The starting design is an antibody Fv that sits against a strand and adjoining loop of a Vibrio tRNA (adenine-N(6)-)-methyltransferase, reaching across to a nearby helix. All structures and binding outcomes here are computed, not measured.

Target: MQHQALIERIPQLLEPDGVASFILPKAEGEDFIVLAKQAGLFVGRYCQVQPTTEKPVHRLLFELHLSPCLPVETRLVIREQQGYSEAFCQLTRDFYLKMS

Starting design: VH: EVQLVESGGGLIQPGGSLRLSCAASGLSEDGMNMSWVRQAPGKGLEWVSVIAPFDTTFYADSVKGRFTISRDNSKNTLYLQMNSLRAEDTAVYYCARSNGEKISWGQGTLVTVSS VL: DIQMTQSPSSLSASVGDRVTITCQASQDDSNQMNWYQQKPGKAPKLLIYDKSTLYTGVPSRFSGSGSGTDFTFTISSLQPEDIATYYCQQRGKSSVTFGQGTRLEIK

Predicted complex (target, then binder):
């Protein structure tokens, strides 16, 4: 899947103070963020998601902005055994762009 | 637990340059901010700079254009290049690593800017 | 830039007293507000983050509260080991700012 085409459209889809929110697998999310920075976007909130305290980070939840901002980073541990918990889904903002 | 050790402080004349290093030992995670915070003798804490994940950098207004933060992930080392030093830059410089919920500090390195 | 005005600049209290320190931000920027303790010759220690969340290992006599531009740090029952300088810190969109500090002494 090519994320670059979506990233290049994000500035056209956002109001100046707008925020685009994403949930991606860790490696894909990291690659997405690198491409987004190259396209002039800035990371805001940045959450590393673990299934449990003993398992590695599997997902990234992050926000992209049009203007420079100091990232606010957090770590979320989800106790659900089969993927995203209801708590994690409730953290998802209304403005959400999902890549497949 | 990560230990942070600052080095490179010393006495320098105004207008000079100095590079501080902060070596991290132990496990390092890519998702953490690394920062420089300074404290002038007898004064409070002053944030200097941060390098966030994916190398986004921010600076206090008092140091913009003179200081550059960087890191070398292969060496687990944070740097602060300080140019055009002024007497007001005299302080103990601390390195810190955080993700907003957990934070580790070094013991600091003294920089003195004096004729 | 956001300025942090911390009050009082120094405070003397007895063991067992309730101690209150306040910080006021110059703007409401949905700040992440933190509180630090610093003992002489030591690096700062984080006590409270995100306004009211207690950092791991910090005694429950410490607490934080506040919203908007007004924030409060409280020690419910002062202990001798709490002698230190305390700092508030805001973390906004593009800057980090400390208050000027409050030196706390035991009578």
């Amino acid at each position: 899947m090519q994320h670059q085409a979506l990233i290049e459209r994000i500035p056209q889809l956002l109001e100046p103070d707008g925020v685009a929110s994403f949930i991606l697998p860790k490696a894909e999310g990291e690659d997405f963020i690198v491409l987004a920075k190259q396209a002039g976007l800035f990371v805001g909130r940045y959450c590393q998601v673990q299934p449990t305290t003993e398992k590695p980070v599997h997902r990234l939840l992050f926000e992209l902005h049009l203007s420079p901002c100091l990232p606010v980073e957090t770590r979320l541990v989800i106790r659900e055994q089969q993927g995203y918990s209801e708590a994690f889904c409730q953290l998802t903002r209304d403005f959400y762009l999902k890549m497949s | 637990e990560v230990q942070l050790v600052e080095s490179g402080g010393g006495l320098i004349q105004p207008g000079g340059s100095l590079r501080l290093s902060c070596a991290a030992s132990g496990l390092s995670e890519d998702g953490m901010n690394m920062s420089w915070v300074r404290q002038a003798p007898g004064k409070g804490l002053e944030w200097v700079s941060v390098i966030a994940p994916f190398d986004t950098t921010f600076y206090a207004d008092s140091v913009k254009g003179r200081f550059t933060i960087s890191r070398d992930n292969s060496k687990n080392t944070l740097y602060l290049q300080m140019n055009s030093l002024r007497a007001e830059d005299t302080a103990v410089y601390y390195c810190a690593r955080s993700n907003g919920e957990k934070i580790s500090w070094g013991q600091g390195t003294l920089v003195t800017v004096s004729s | 830039d956001i300025q942090m005005t911390q009050s009082p600049s120094s405070l003397s209290a007895s063991v067992g007293d309730r101690v209150t320190i306040t910080c006021q931000a110059s703007q409401d920027d949905s700040n992440q507000m933190n509180w630090y303790q610093q003992k002489p010759g030591k690096a700062p220690k984080l006590l409270i983050y995100d306004k009211s969340t207690l950092y791991t290992g910090v005694p429950s006599r410490f607490s934080g509260s506040g919203s908007g531009t007004d924030f409060t740090f409280t020690i419910s029952s002062l202990q001798p080991e709490d002698i230190a300088t305390y700092y508030c810190q805001q973390r906004g969109k593009s800057s980090v700012t400390f208050g000027q500090g409050t030196r706390l002494e035991i009578k």

Numbering runs sequentially along each chain. Heavy-chain V50, A52 and F58 and light-chain R91 and K93 gather around the target's C69–P71 loop segment. Heavy-chain P53 and F54 rest on target Y46, with F54 and T56 reaching the helix at target K37. Along the strand, heavy-chain N33 hydrogen-bonds through its backbone to target E73, and heavy-chain E29 forms a salt bridge with target R75. Each mutant is compared with its parent, the best design so far.

Predicted binding for the light-chain R91K+G92S+V96A mutant is lower than for the parent. Light-chain R91 normally lies against target L70 and hydrogen-bonds to the P71 backbone, while the other two positions only graze L70. Lysine may fail to reproduce that bond, but the mutant has no reliable pose to check.

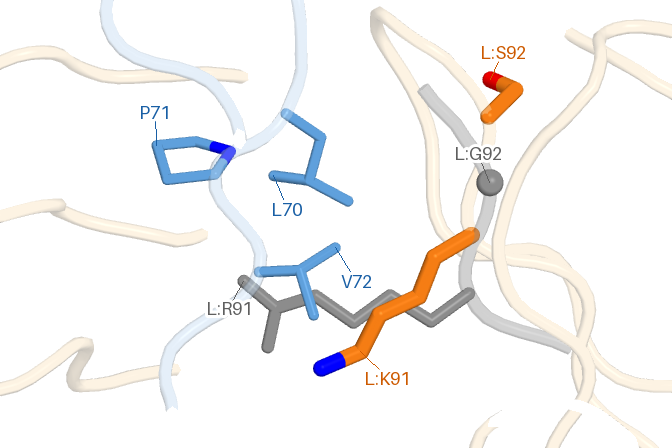
Light-chain R91K+G92S beside target L70, P71 and V72, with old side chains gray, new ones orange and target residues blue. These views use one predicted model apiece and draw its polar contacts as dashes; the text counts only contacts that most of the models share.

The binder carrying heavy-chain F54Y+F58Y is predicted to underperform the parent. Originally, the first ring contacts target E30, I33 and Y46, and the second covers C69 through P71. An added hydroxyl may be hard to accommodate, although the mutant cannot be placed with confidence and neither mutation is tested alone.

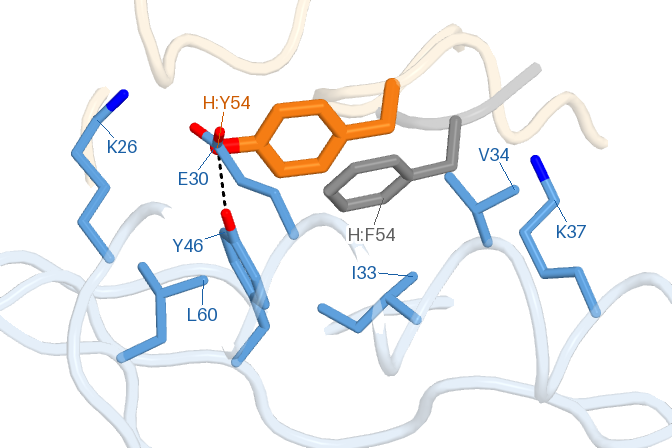
Heavy-chain F54Y among target E30, I33, K37 and Y46.

Our model suggests that heavy-chain N33D with light-chain S95T+V96N leaves recognition about the same. The backbone bond to target E73 and two glancing contacts with L70 disappear, and the binder shifts. Heavy-chain T56 lets go of target K37, while heavy-chain P53 picks up target P71 and heavy-chain F54 trades target E30 for V43 and P71. Gains plausibly offset losses, and the parent stays.

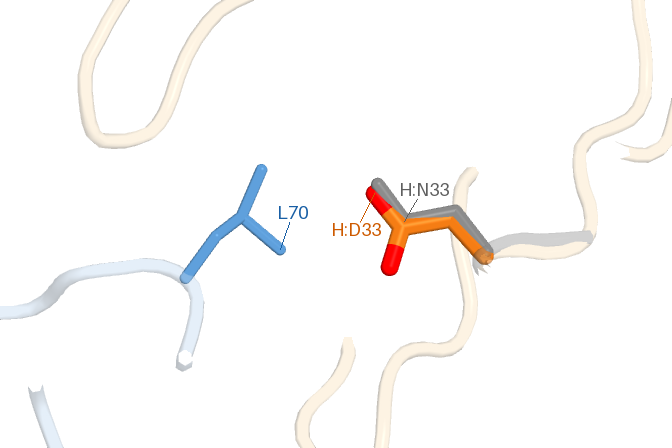
Heavy-chain N33D with target L70, the old binder superimposed on the new pose.

In the heavy-chain P53R+N99Y mutant, the modelled interaction is strengthened. Arginine keeps proline's contact with target Y46 and adds a salt bridge to E73. Where asparagine merely brushes the strand, tyrosine lies against target R75 and hydrogen-bonds to it and to Q48. These longer side chains apparently outweigh the loss of heavy-chain T56's bond to target K37 and heavy-chain F58's contact with target P71. Both mutations carry forward.

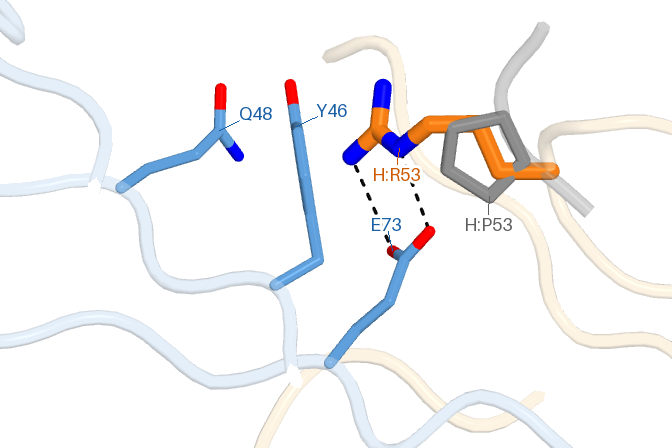
Heavy-chain P53R beside target Y46, Q48 and E73.

According to the structural model, heavy-chain G31F+R53Y+F54D decreases binding. No dependable pose emerges, so the causes are inferred. Tyrosine cannot keep the salt bridge to target E73, aspartate puts charge where a ring meets target I33, V43 and Y46, and phenylalanine adds bulk where glycine skims E73.

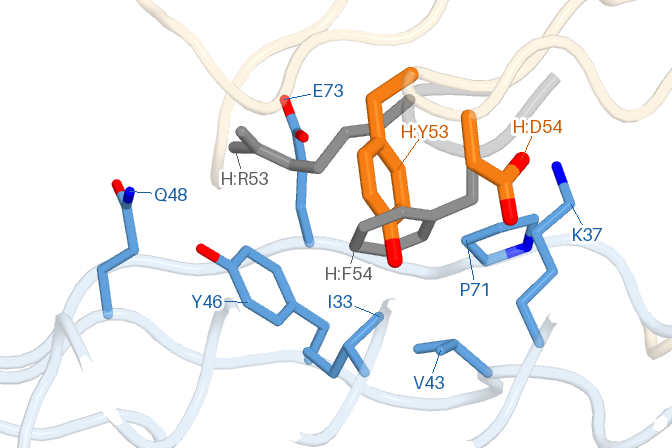
Heavy-chain R53Y+F54D near target I33, V43, Y46 and E73.

Computed binding for heavy-chain R53K+F54D+Y99I is far lower than for the parent, again without a trustworthy pose. Lysine retains a positive charge for target E73, but aspartate once more replaces the ring on the hydrophobic patch. Isoleucine also cannot supply tyrosine's hydrogen bonds to target Q48 and R75. Disturbing both areas may explain the large drop.

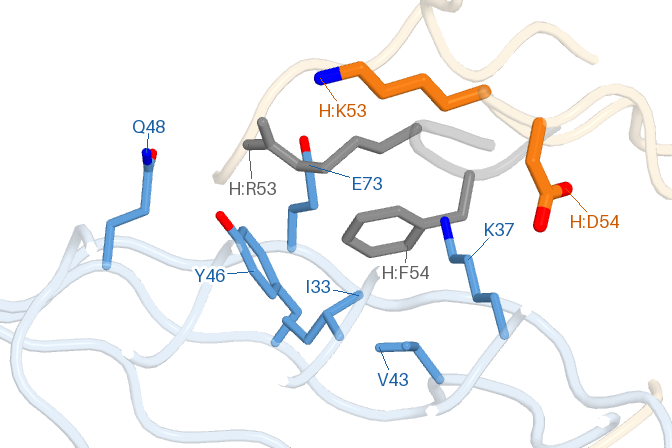
Heavy-chain R53K+F54D with target I33, K37, Y46 and E73.

Carrying heavy-chain Y99K and light-chain S94N, the binder is expected to fall short of the parent. Lysine loses tyrosine's hold on target Q48 and R75, perhaps repelled by the arginine, while the new asparagine only skims the target loop. Heavy-chain R53 gains a hydrogen bond to target Y46, but heavy-chain E29 loses its salt bridge and light-chain R91 its bond to target P71.

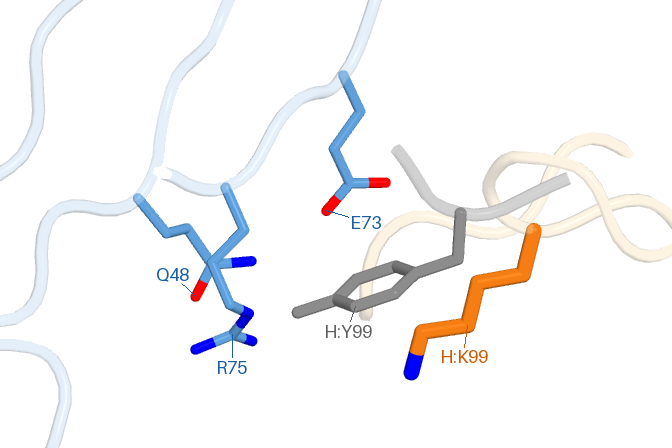
Heavy-chain Y99K beside target Q48, E73 and R75.

Our model suggests that heavy-chain D30A+G31D+A52R greatly hinders recognition. In the parent, heavy-chain D30 has no stable target contact, whereas the glycine lies near target E73 and the alanine against P71. Aspartate could repel E73, and arginine could crowd P71, but there is no reliable pose to confirm either idea.

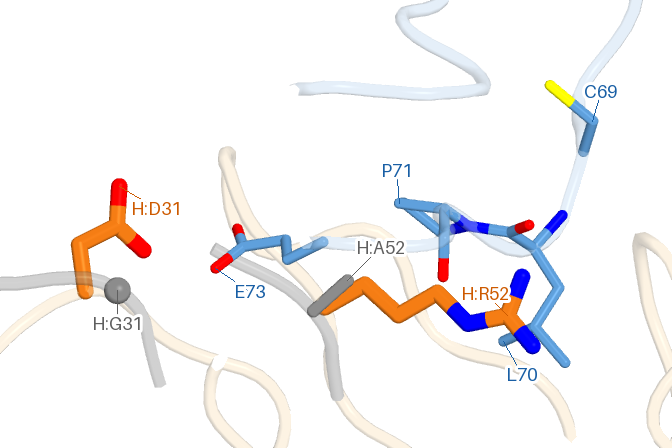
Heavy-chain G31D+A52R laid onto the parent's pose, near target P71 and E73.

With heavy-chain A52T+F58Y+G100N, the predicted interaction grows stronger. Threonine preserves alanine's contact with target P71. Tyrosine still covers target P68 through L70 and adds a hydrogen bond to the C69 backbone. Asparagine keeps glycine's backbone pairing with target E73, while also resting on R75 and bonding to its backbone. All three enter the parent and share the credit, so heavy-chain F58Y, earlier part of a losing pair, is acceptable in this setting.

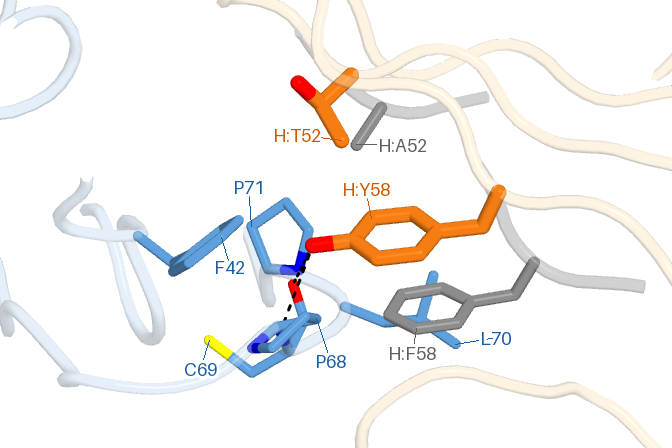
Heavy-chain A52T+F58Y along target P68, C69, L70 and P71.

According to the structural model, heavy-chain N33S increases binding. Asparagine in this parent simply leans on target E73, whereas serine hydrogen-bonds to it, and heavy-chain F54 gains contact with target P71. A short hydroxyl side chain seems well suited to the nearby carboxylate. This mutation earns the credit alone and is kept.

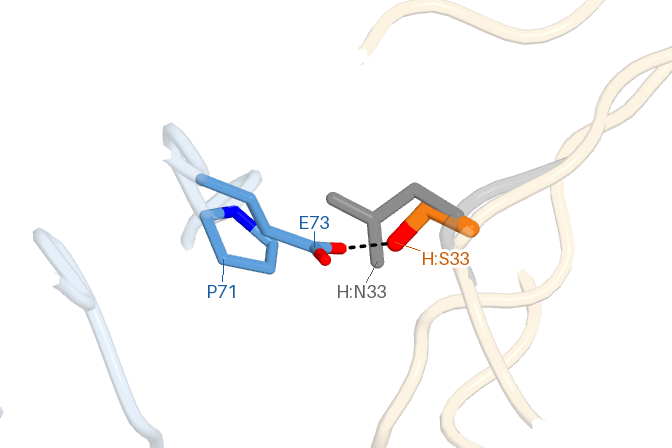
Heavy-chain N33S next to target P71 and E73.

Predicted binding for heavy-chain E29W with light-chain R91I is far below the parent's. Tryptophan gives up glutamate's salt bridge to target R75 and hydrogen bond to Q48, finding no lasting replacement. Isoleucine still touches target L70, but its side chain cannot bond to the P71 backbone. Heavy-chain Y99 and N100 also lose hydrogen bonds, and new contacts elsewhere apparently fail to compensate.

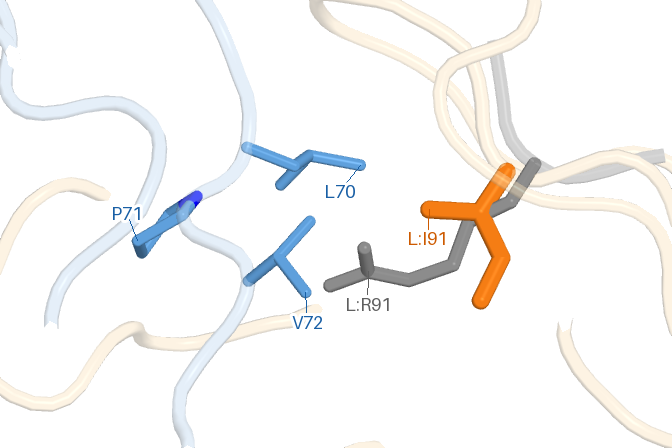
Light-chain R91I beside target L70, P71 and V72.

The binder carrying heavy-chain S33F is predicted to underperform the parent by a wide margin. The ring reaches target P71 but sacrifices serine's hydrogen bond to E73, and heavy-chain E29 and Y99 both lose their bonds to target Q48. Since aspartate was tolerated here in an earlier combination, bulk that displaces neighbours probably matters beyond the missing hydroxyl.

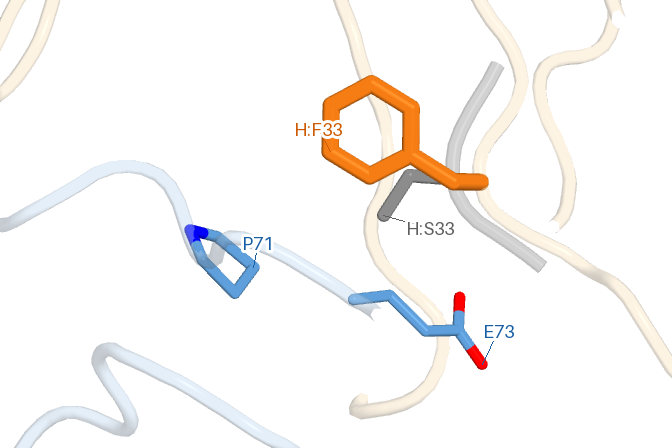
Heavy-chain S33F next to target P71 and E73.

Our model suggests that heavy-chain M32A+S98F with light-chain K93R enhances recognition. The parent's lysine offers only backbone pairing with target L70. Arginine keeps this, extends it to C69, lies against P68 and C69, and hydrogen-bonds to S67 and the S67 and P68 backbones. The new alanine scarcely reaches target E73 and the phenylalanine has no stable target contact, though heavy-chain E29 now leans on target Q48. Arginine is the likeliest contributor, but indirect effects cannot be excluded. All three carry forward.

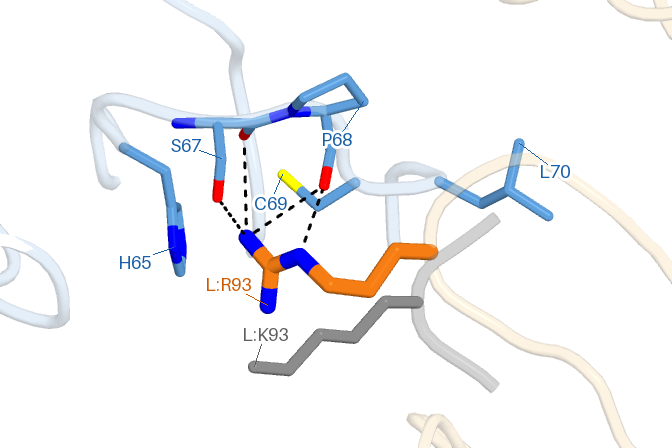
Light-chain K93R along target S67, P68, C69 and L70.

In the mutant combining heavy-chain F54L with light-chain R91F+R93Q, the modelled interaction is greatly weakened. Leucine replaces the ring spanning target I33, V43, Y46 and P71, and both arginines that bond to the target loop are removed. With no credible pose, the damage cannot be apportioned.

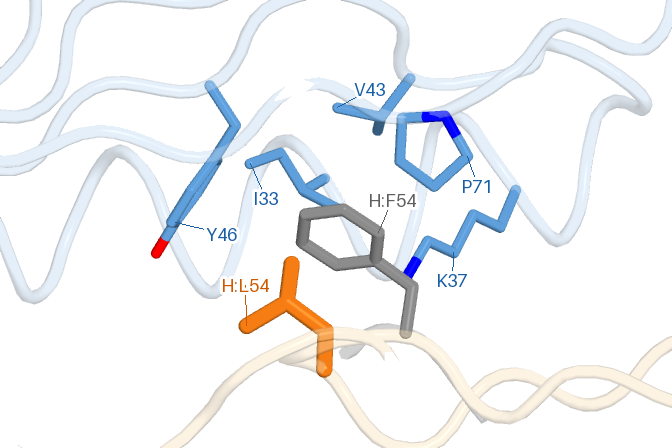
Heavy-chain F54L among target I33, V43, Y46 and P71.

According to the structural model, light-chain R91N sharply decreases binding. Asparagine retains contact with target L70 but loses the hydrogen bond to the P71 backbone, and light-chain R93 no longer rests on target P68. Heavy-chain E29 also loosens against target Q48. This single mutation suggests that polarity is not enough, and that arginine's reach and hydrogen-bonding geometry matter.

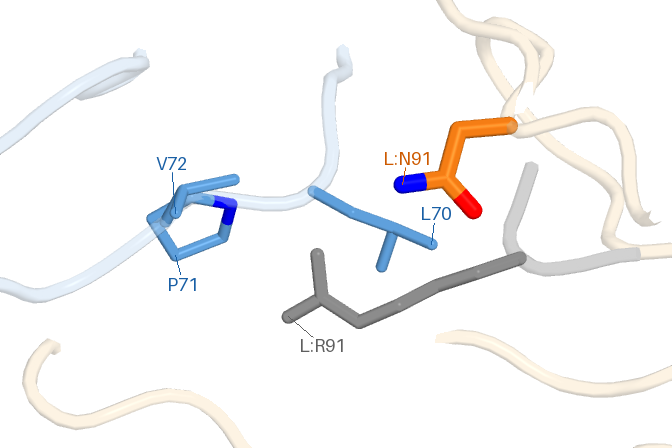
Light-chain R91N beside target L70, P71 and V72.

The best design overall carries heavy-chain M32A+N33S+A52T+P53R+F58Y+S98F+N99Y+G100N and light-chain K93R. It is predicted to bind far better than the starting design, with a confidently modelled interface.

Final design: VH: EVQLVESGGGLIQPGGSLRLSCAASGLSEDGASMSWVRQAPGKGLEWVSVITRFDTTYYADSVKGRFTISRDNSKNTLYLQMNSLRAEDTAVYYCARFYNEKISWGQGTLVTVSS VL: DIQMTQSPSSLSASVGDRVTITCQASQDDSNQMNWYQQKPGKAPKLLIYDKSTLYTGVPSRFSGSGSGTDFTFTISSLQPEDIATYYCQQRGRSSVTFGQGTRLEIK

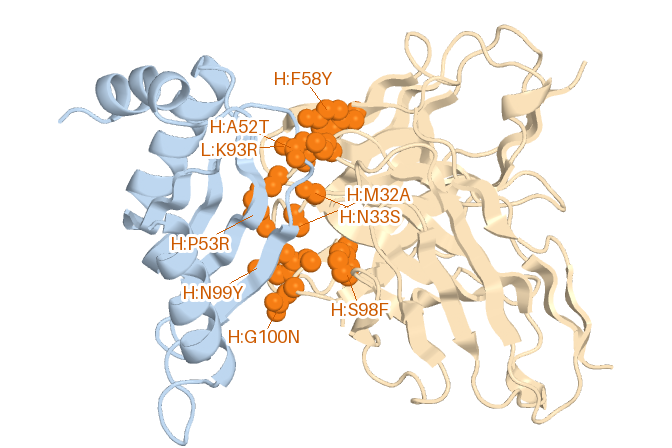
The whole final complex, with the target pale blue, the binder pale orange and side chains that differ from the start as orange spheres.

Along the target's E73–R75 strand and neighbouring Q48, the predictions favor complementary charges and hydrogen bonds. Heavy-chain R53 and a small S33 meet target E73, heavy-chain E29 and Y99 engage target Q48 and R75, and heavy-chain N100 bonds to the strand's backbone. The target's hydrophobic patch of I33, V43 and Y46 appears to prefer heavy-chain F54, although its replacements are only tested in combinations. The target's S67–P71 loop is best served by arginines at light-chain 91 and 93 that reach its backbone, an aromatic ring at heavy-chain 58 and a compact residue at heavy-chain 52.

The predictions argue most directly against bulk at heavy-chain 33 and against giving up light-chain R91. More tentatively, they disfavor negative charge at heavy-chain 54, a long side chain at heavy-chain 52, and replacements of heavy-chain E29 or Y99 that abandon target Q48 and R75.